The starting design was a 91-residue minibinder set against a RelE/ParE family toxin from Embleya hyalina, part of a type II toxin-antitoxin system.

Target: MSYAVAYAPAAEVELRRLGPDPLRAFERGMGVLARDPYGHGSGPARAGYEDCRDATVADVVIRYEVSKSVLRVTVVRATPSPF

Starting design: SEEELKELEKFLSEEEKEKVKIIKKVLEKAAKKHPKYLSMEDVEEGLWFVIVFLWQGKKVGGNKKNVKKYAERFAKGVLKIKIEEAEEAAQ

Computed backbone of the complex, before any changes:
């Protein structure tokens, strides 16, 4: 059972800065996150908002929203490593 | 915001909170030195990255000297990105 992954335009812009190998690693990591979007290492971005979460995926820090009713994770913010 | 960053810091160990303090000082100094390219919003975004990065037990330096070196490399990386963005916008 796995959530579908979608990207807000602002996150897409940032992710386009990744070269092909980091992007592939990120996409693999998003597959893992989509199987357990409340999993270890993620956390609520604000107290009281369990479905708005932050996590690190393949050295990219993201904010994402979980939509349980449609089984979707939407990445709304992404910041790749500056290195 | 500072309030949001403090909420995210709650999950960090005392050692990790100390690293965040060091990194904050370096980023603030970089923003003061390069105000054309780095804003306080950029400092907050950098801190957001570091705090969330630490949640997964990722290592950021080891001792105080190495954390400062990490922070300086981080600030240089952010500055480089902001300069490149400004140069592309001017073309």
């Amino acid at each position: 059972m796995s959530y579908a992954v979608a990207y807000a335009p602002a996150a897409e812009v940032e992710l386009r800065r990744l070269g092909p190998d980091p992007l592939r690693a990120f996409e693999r990591g998003m597959g893992v996150l989509a199987r357990d979007p409340y999993g270890h290492g993620s956390g609520p971005a604000r107290a009281g908002y369990e479905d708005c979460r932050d996590a690190t995926v393949a050295d990219v820090v993201i904010r994402y929203e979980v939509s349980k009713s449609v089984l979707r994770v939407t990445v709304v913010r992404a910041t790749p490593s500056p290195f | 915001s500072e309030e949001e960053l403090k909420e995210l810091e709650k999950f960090l160990s005392e050692e990790e909170k100390e690293k965040v303090k060091i990194i904050k000082k370096v980023l603030e100094k970089a923003a003061k030195k390069h105000p054309k390219y780095l804003s306080m919003e950029d400092v907050e975004e950098g801190l957001w990255f570091v705090i969330v990065f630490l949640w997964q037990g990722k290592k950021v330096g080891g001792n105080k000297k190495n954390v400062k070196k990490y922070a300086e490399r981080f600030a240089k990386g952010v500055l480089k990105i902001k300069i490149e963005e400004a140069e592309e916008a001017a073309q």

Binder helix 3 lay across the target's strands, with W48, F49 and V52 gathered around target V61. Helix 4 covered target P82 and F83, while helix 1 reached the loop around target A45. All structures and binding outcomes here were computed, and none was measured.

## Mutant 1: W55M

W55M was evaluated for binding, and the predicted call was unfavorable. In helix 3, the tryptophan had rested against target S42, G43 and D54, whereas methionine found no lasting partner. Binder V52 also lost its backbone hydrogen bond to target T56, and binder F53 left target D59. A flexible, nonpolar chain was probably a poor substitute for the broad ring.

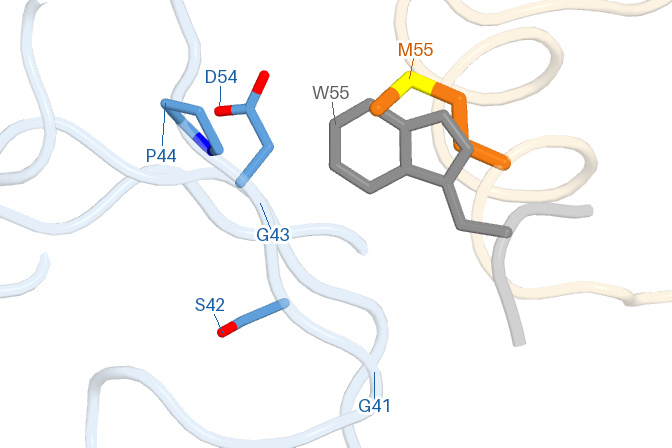
W55M near target S42, G43 and D54, with the old side chain gray, the new one orange and target residues blue. Dashes in these pictures mark polar contacts in a single prediction; some don't hold up in repeat predictions, and the text doesn't count them.

## Mutant 2: W55R

With W55R, predicted affinity rose above that of the starting design. Arginine kept contact with target G43 and hydrogen-bonded to the backbone of target P44, while binder Q56 gained a hydrogen bond to target T56. The same V52 and F53 contacts disappeared as with methionine, so the difference plausibly came from a long donor reaching the loop's backbone. This became the running best.

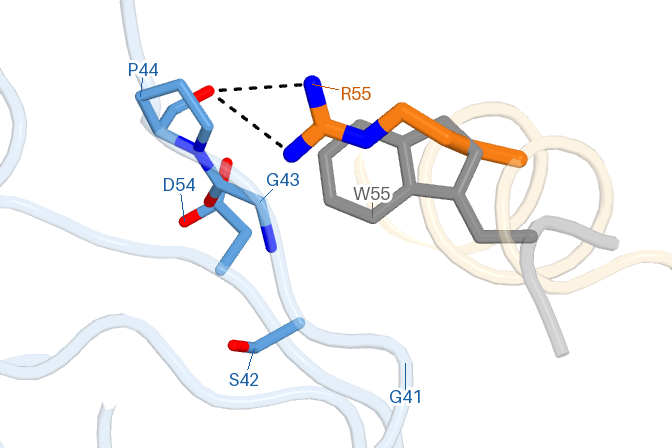
W55R beside target G43, P44 and D54.

## Mutant 3: I23V, E45K, F49Y

With I23V, E45K and F49Y together, the complex was expected to form more readily. In helix 3, the charge reversal at 45 traded a salt bridge with target R77 for one with target E14. Y49 retained the ring's contacts with target V61, T79 and S81, gave up P80, and hydrogen-bonded to the backbone of D59. Position 23, in helix 2, had no steady target contact either way. The new polar pairings were likely contributors, though neither was isolated. All three replacements were carried forward.

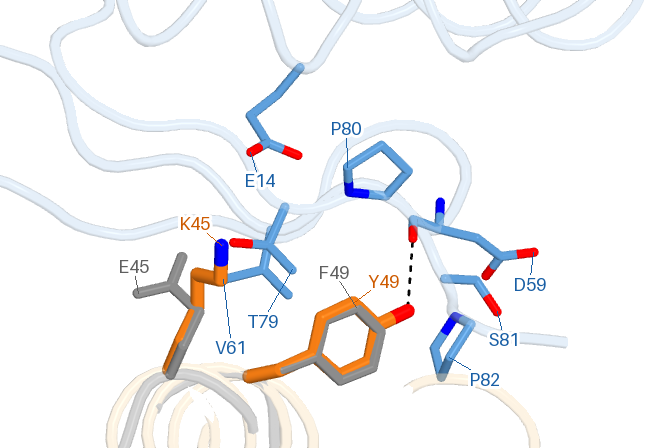
F49Y and E45K with target E14, D59, V61 and T79.

## Mutant 4: V52Q, Q56S, F74W

Against V52Q, Q56S and F74W, the running best held a large predicted advantage. Binder Q56 had hydrogen-bonded to target G41 and T56, but the shorter serine only grazed T56. Q52 picked up the bond to the G41 backbone, yet placed a polar group against target A55 and V61. W74 kept the phenylalanine's partners. Shortening residue 56 and making residue 52 polar may both have hurt.

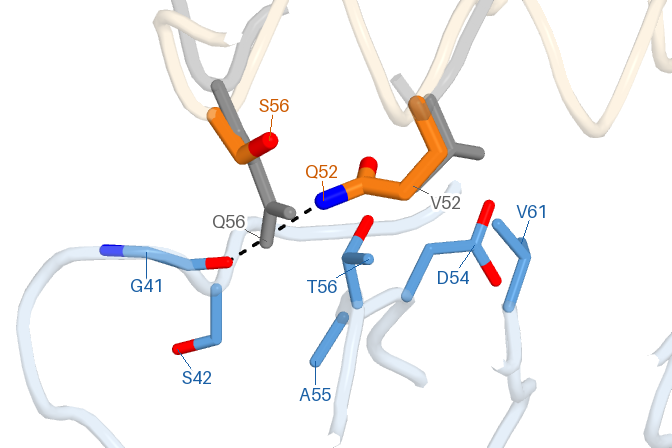
V52Q and Q56S near target G41, A55, T56 and V61.

## Mutant 5: V78I

The predicted call on V78I was neutral. Both side chains leaned on target P82 from helix 4, suggesting room for an extra carbon but no reward for it. Valine stayed.

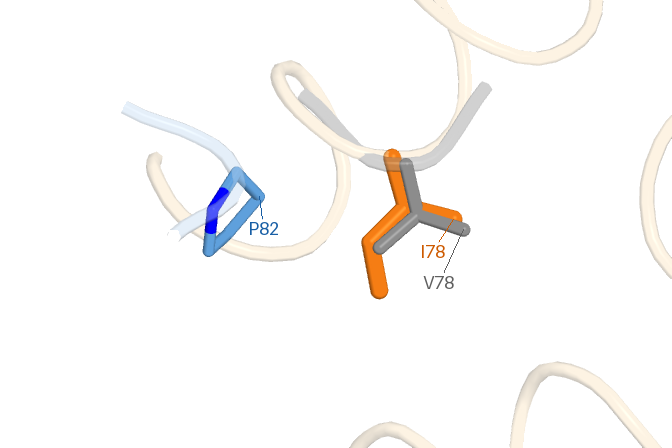
V78I next to target P82.

## Mutant 6: L8F

L8F lowered predicted affinity sharply relative to the running best. Both residues touched target A45 from helix 1, so the contacts did not explain the drop. A rigid ring may have fitted the space poorly.

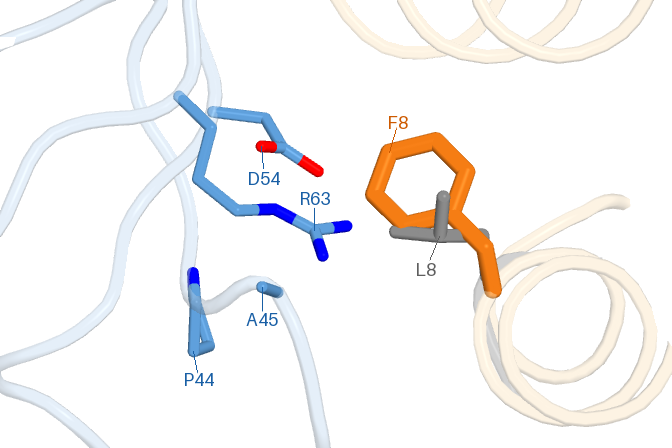
L8F near target P44 and A45.

## Mutant 7: L8S, F11W, Y70R

Given L8S, F11W and Y70R, the complex was expected to form far less readily. Serine hardly reached target A45. Binder F11 had lain against target P44 and A47, and tryptophan kept only A47. In helix 4, arginine lost most of the tyrosine's contact with target F83. Nonpolar packing thinned on both flanks, which probably added up.

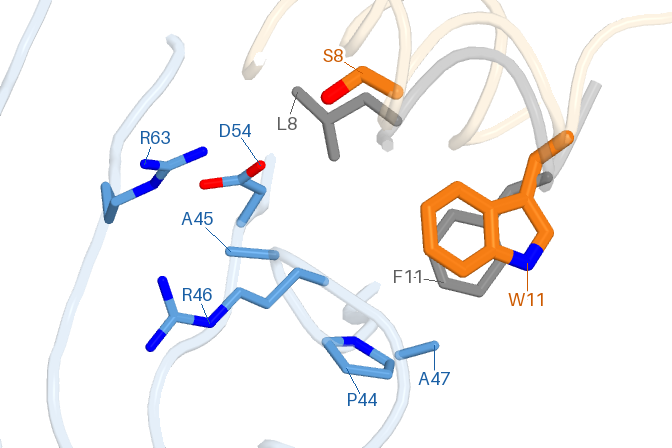
F11W and L8S with target P44, A45 and A47.

## Mutant 8: L8V, F74L, I81A

The comparison with L8V, F74L and I81A went heavily to the running best in the prediction. V8 still met target A45, and L74 still met target P82 and F83, but alanine at 81 lost the isoleucine's hold on target R17 and P82. Each replacement shrank a hydrophobic side chain, so looser packing was a reasonable suspect.

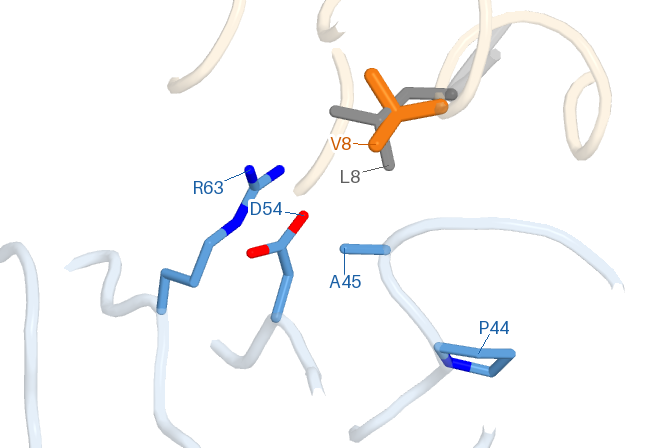
L8V near target P44 and A45.

## Mutant 9: E4W, Y49L, R55Q

E4W, Y49L and R55Q together drew a strongly unfavorable prediction. In the running best, E4 of helix 1 formed salt bridges with target R63 and R77, which tryptophan merely brushed. L49 lost target S81 and the hydrogen bond to D59, and Q55 lost the bond to target P44. Polar anchors vanished at every replaced site, leaving no single culprit.

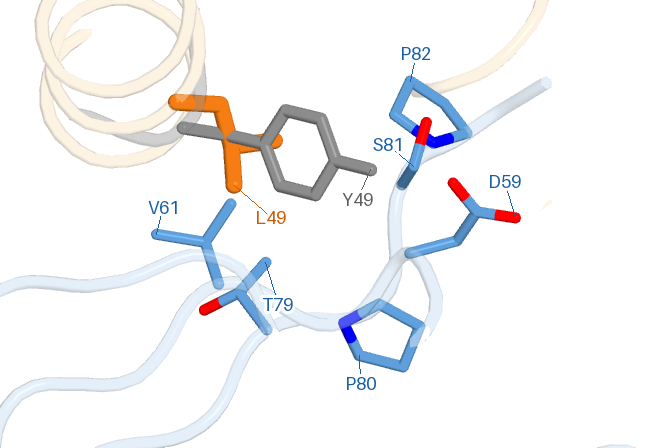
Y49L with target D59, V61, T79 and S81.

## Mutant 10: E4Y, F11M, G77Q

For the variant carrying E4Y, F11M and G77Q, computed affinity fell steeply. Tyrosine lay against target R63 but could not replace the salt bridges, and M11 scarcely reached target P44 and A47. Binder Q77 added contact with target P82 and F83 in helix 4, apparently too little to compensate.

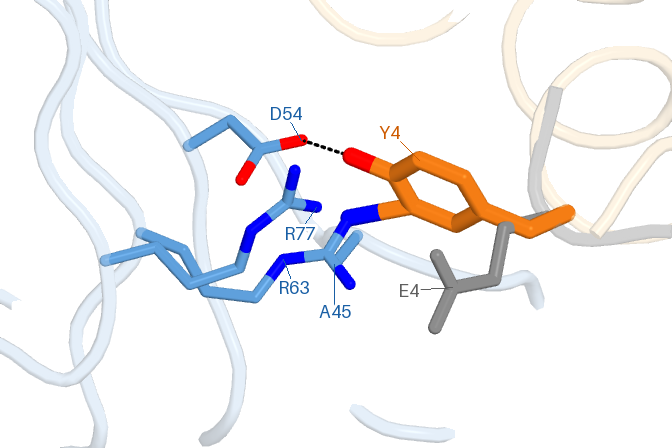
E4Y facing target R63 and R77.

## Mutant 11: K45E, W48F, F74W

With K45E, W48F and F74W, the complex was predicted to form much less readily. E45 hydrogen-bonded to target T79 but gave up the salt bridge to E14. Binder W48 had spanned target D54, V61, I62, R63 and R77, hydrogen-bonding to D54. Phenylalanine, lacking the indole NH, lost that bond along with I62. W74 additionally reached target T79. The helix 3 losses were the likelier cause, although F74W also featured in mutant 4 and could not be cleared.

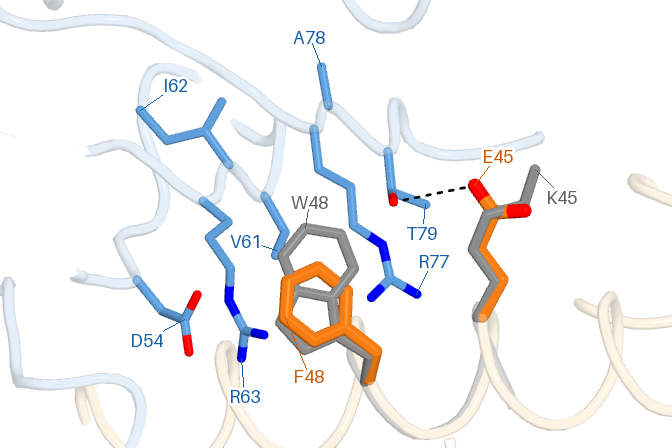
W48F and K45E with target D54, I62, R63 and T79.

## Mutant 12: F11M, K45H, G77V

Between F11M, K45H plus G77V and the running best, the prediction favored the running best by a wide margin. Histidine, shorter and mostly uncharged, lost the salt bridge to target E14, while binder V77 gained contact with target P82. M11 only skimmed target P44. Binder E4, E7 and L8 also lost contacts, suggesting that helix 1 had loosened.

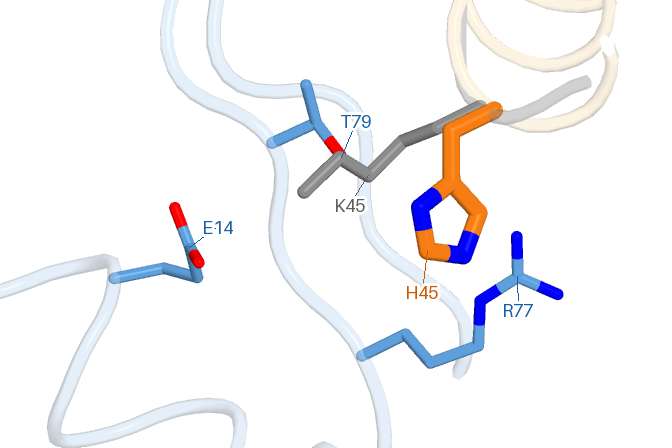
K45H near target E14, R77 and T79.

## Mutant 13: E7M, R55N, Y70L

The computed call on E7M, R55N and Y70L was very unfavorable. The original side chains had engaged target R46, the G43–P44 stretch and F83, respectively. The mutant could not be placed reliably on the target, so its contacts were unknown. Disturbing all three contacting helices at once may have been too much.

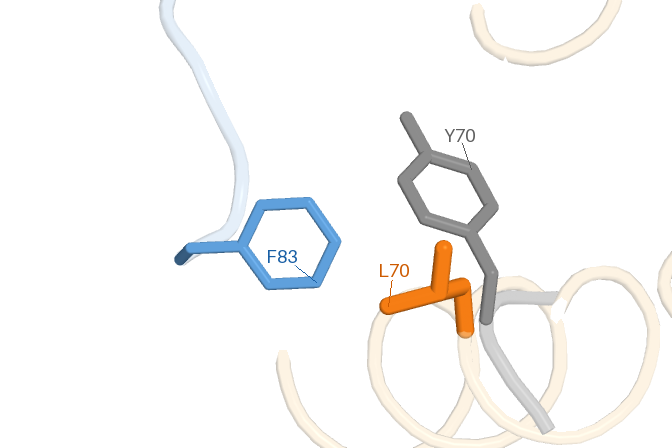
Y70L beside target F83, with the variant overlaid on the earlier design's pose.

## Mutant 14: R73Y

R73Y left predicted affinity about level with the running best. Arginine had rested against target F83 from helix 4, and tyrosine made only glancing contact, so this interaction probably mattered little. Arginine was retained.

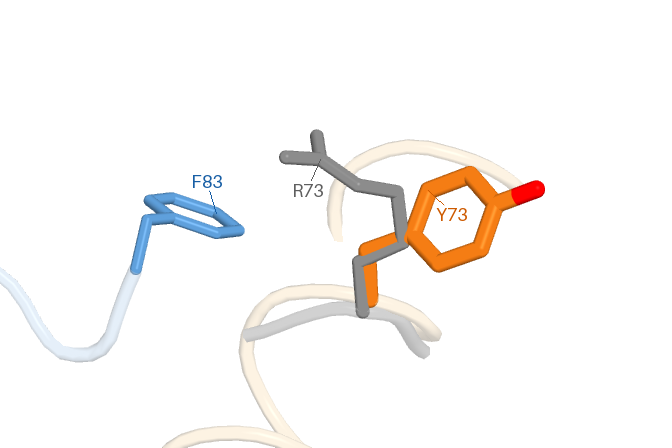
R73Y next to target F83.

## Mutant 15: E4I

With E4I, the complex was expected to form less readily. Isoleucine lost the salt bridges to target R63 and R77 and hardly met R63 at all. This lone replacement supported what the tryptophan and tyrosine combinations had suggested: these arginines seemed to prefer an acidic partner.

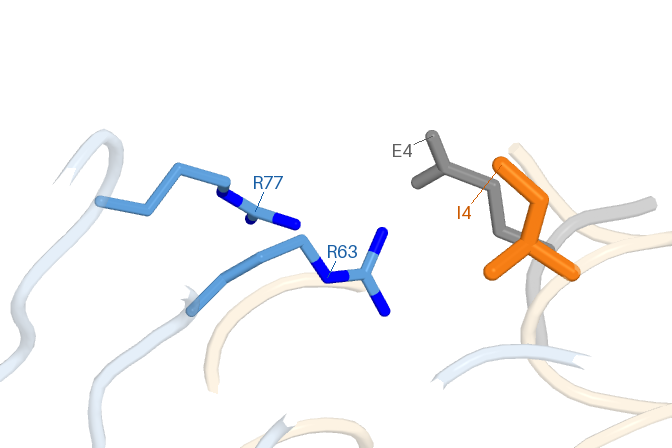
E4I facing target R63 and R77.

## Mutant 16: V52R

V52R versus the running best gave the running best a large predicted lead. Valine had nestled against target D54, A55 and V61, and with arginine no dependable binding arrangement emerged. As with glutamine earlier, a longer, polar side chain probably did not suit this close-packed spot.

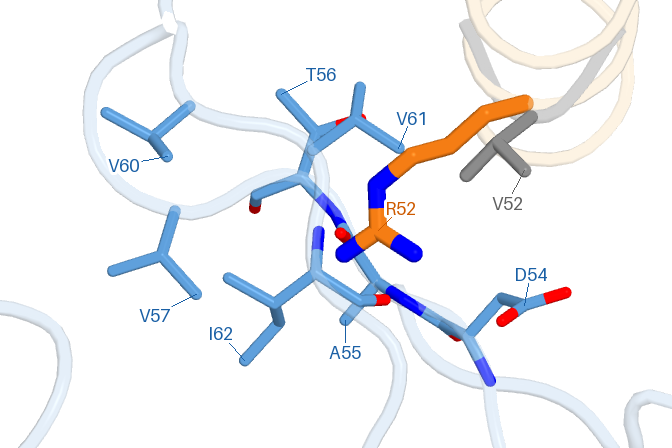
V52R near target D54, A55 and V61, with the variant overlaid on the earlier design's pose.

## What the predictions favored

The best design overall was mutant 3, carrying I23V, E45K, F49Y and W55R. It was predicted to bind far better than the start, with a confidently modelled interface.

Final design: SEEELKELEKFLSEEEKEKVKIVKKVLEKAAKKHPKYLSMEDVEKGLWYVIVFLRQGKKVGGNKKNVKKYAERFAKGVLKIKIEEAEEAAQ

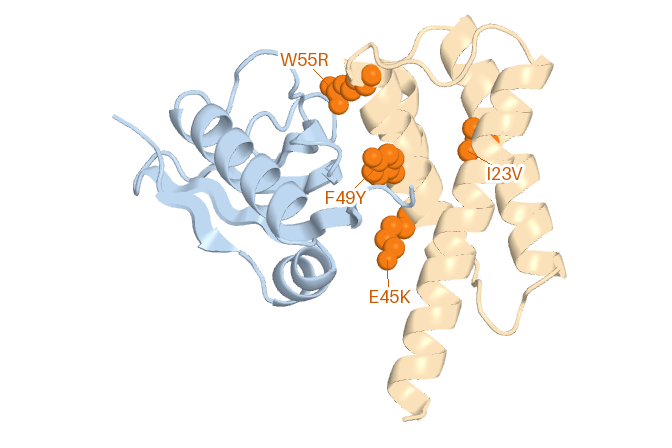
The final complex, with the target pale blue, the binder pale orange and side chains that differ from the start as orange spheres.

The predictions favored a hydrophobic core on helix 3, with binder W48 and a compact V52 over target V61, ringed by polar partners. The best-supported of these, from single replacements, were an acid at binder 4 for target R63 and R77 and arginine at 55 for the P44 backbone. Evidence for binder W48, K45, Y49 and Q56, which bonded to target D54, E14, D59 and T56 respectively, came only from combined changes.

On the flanks, the models favored binder L8 and F11 against the target's P44–A47 loop, and Y70, F74 and I81 around target P82 and F83, though only position 8 was changed alone. Binder positions 73 and 78 tolerated the replacements tried. The changes to avoid, by these predictions, were removing the charge at 4, a ring at 8, methionine at 55, a long polar residue at 52, and shrinking several hydrophobic contacts together.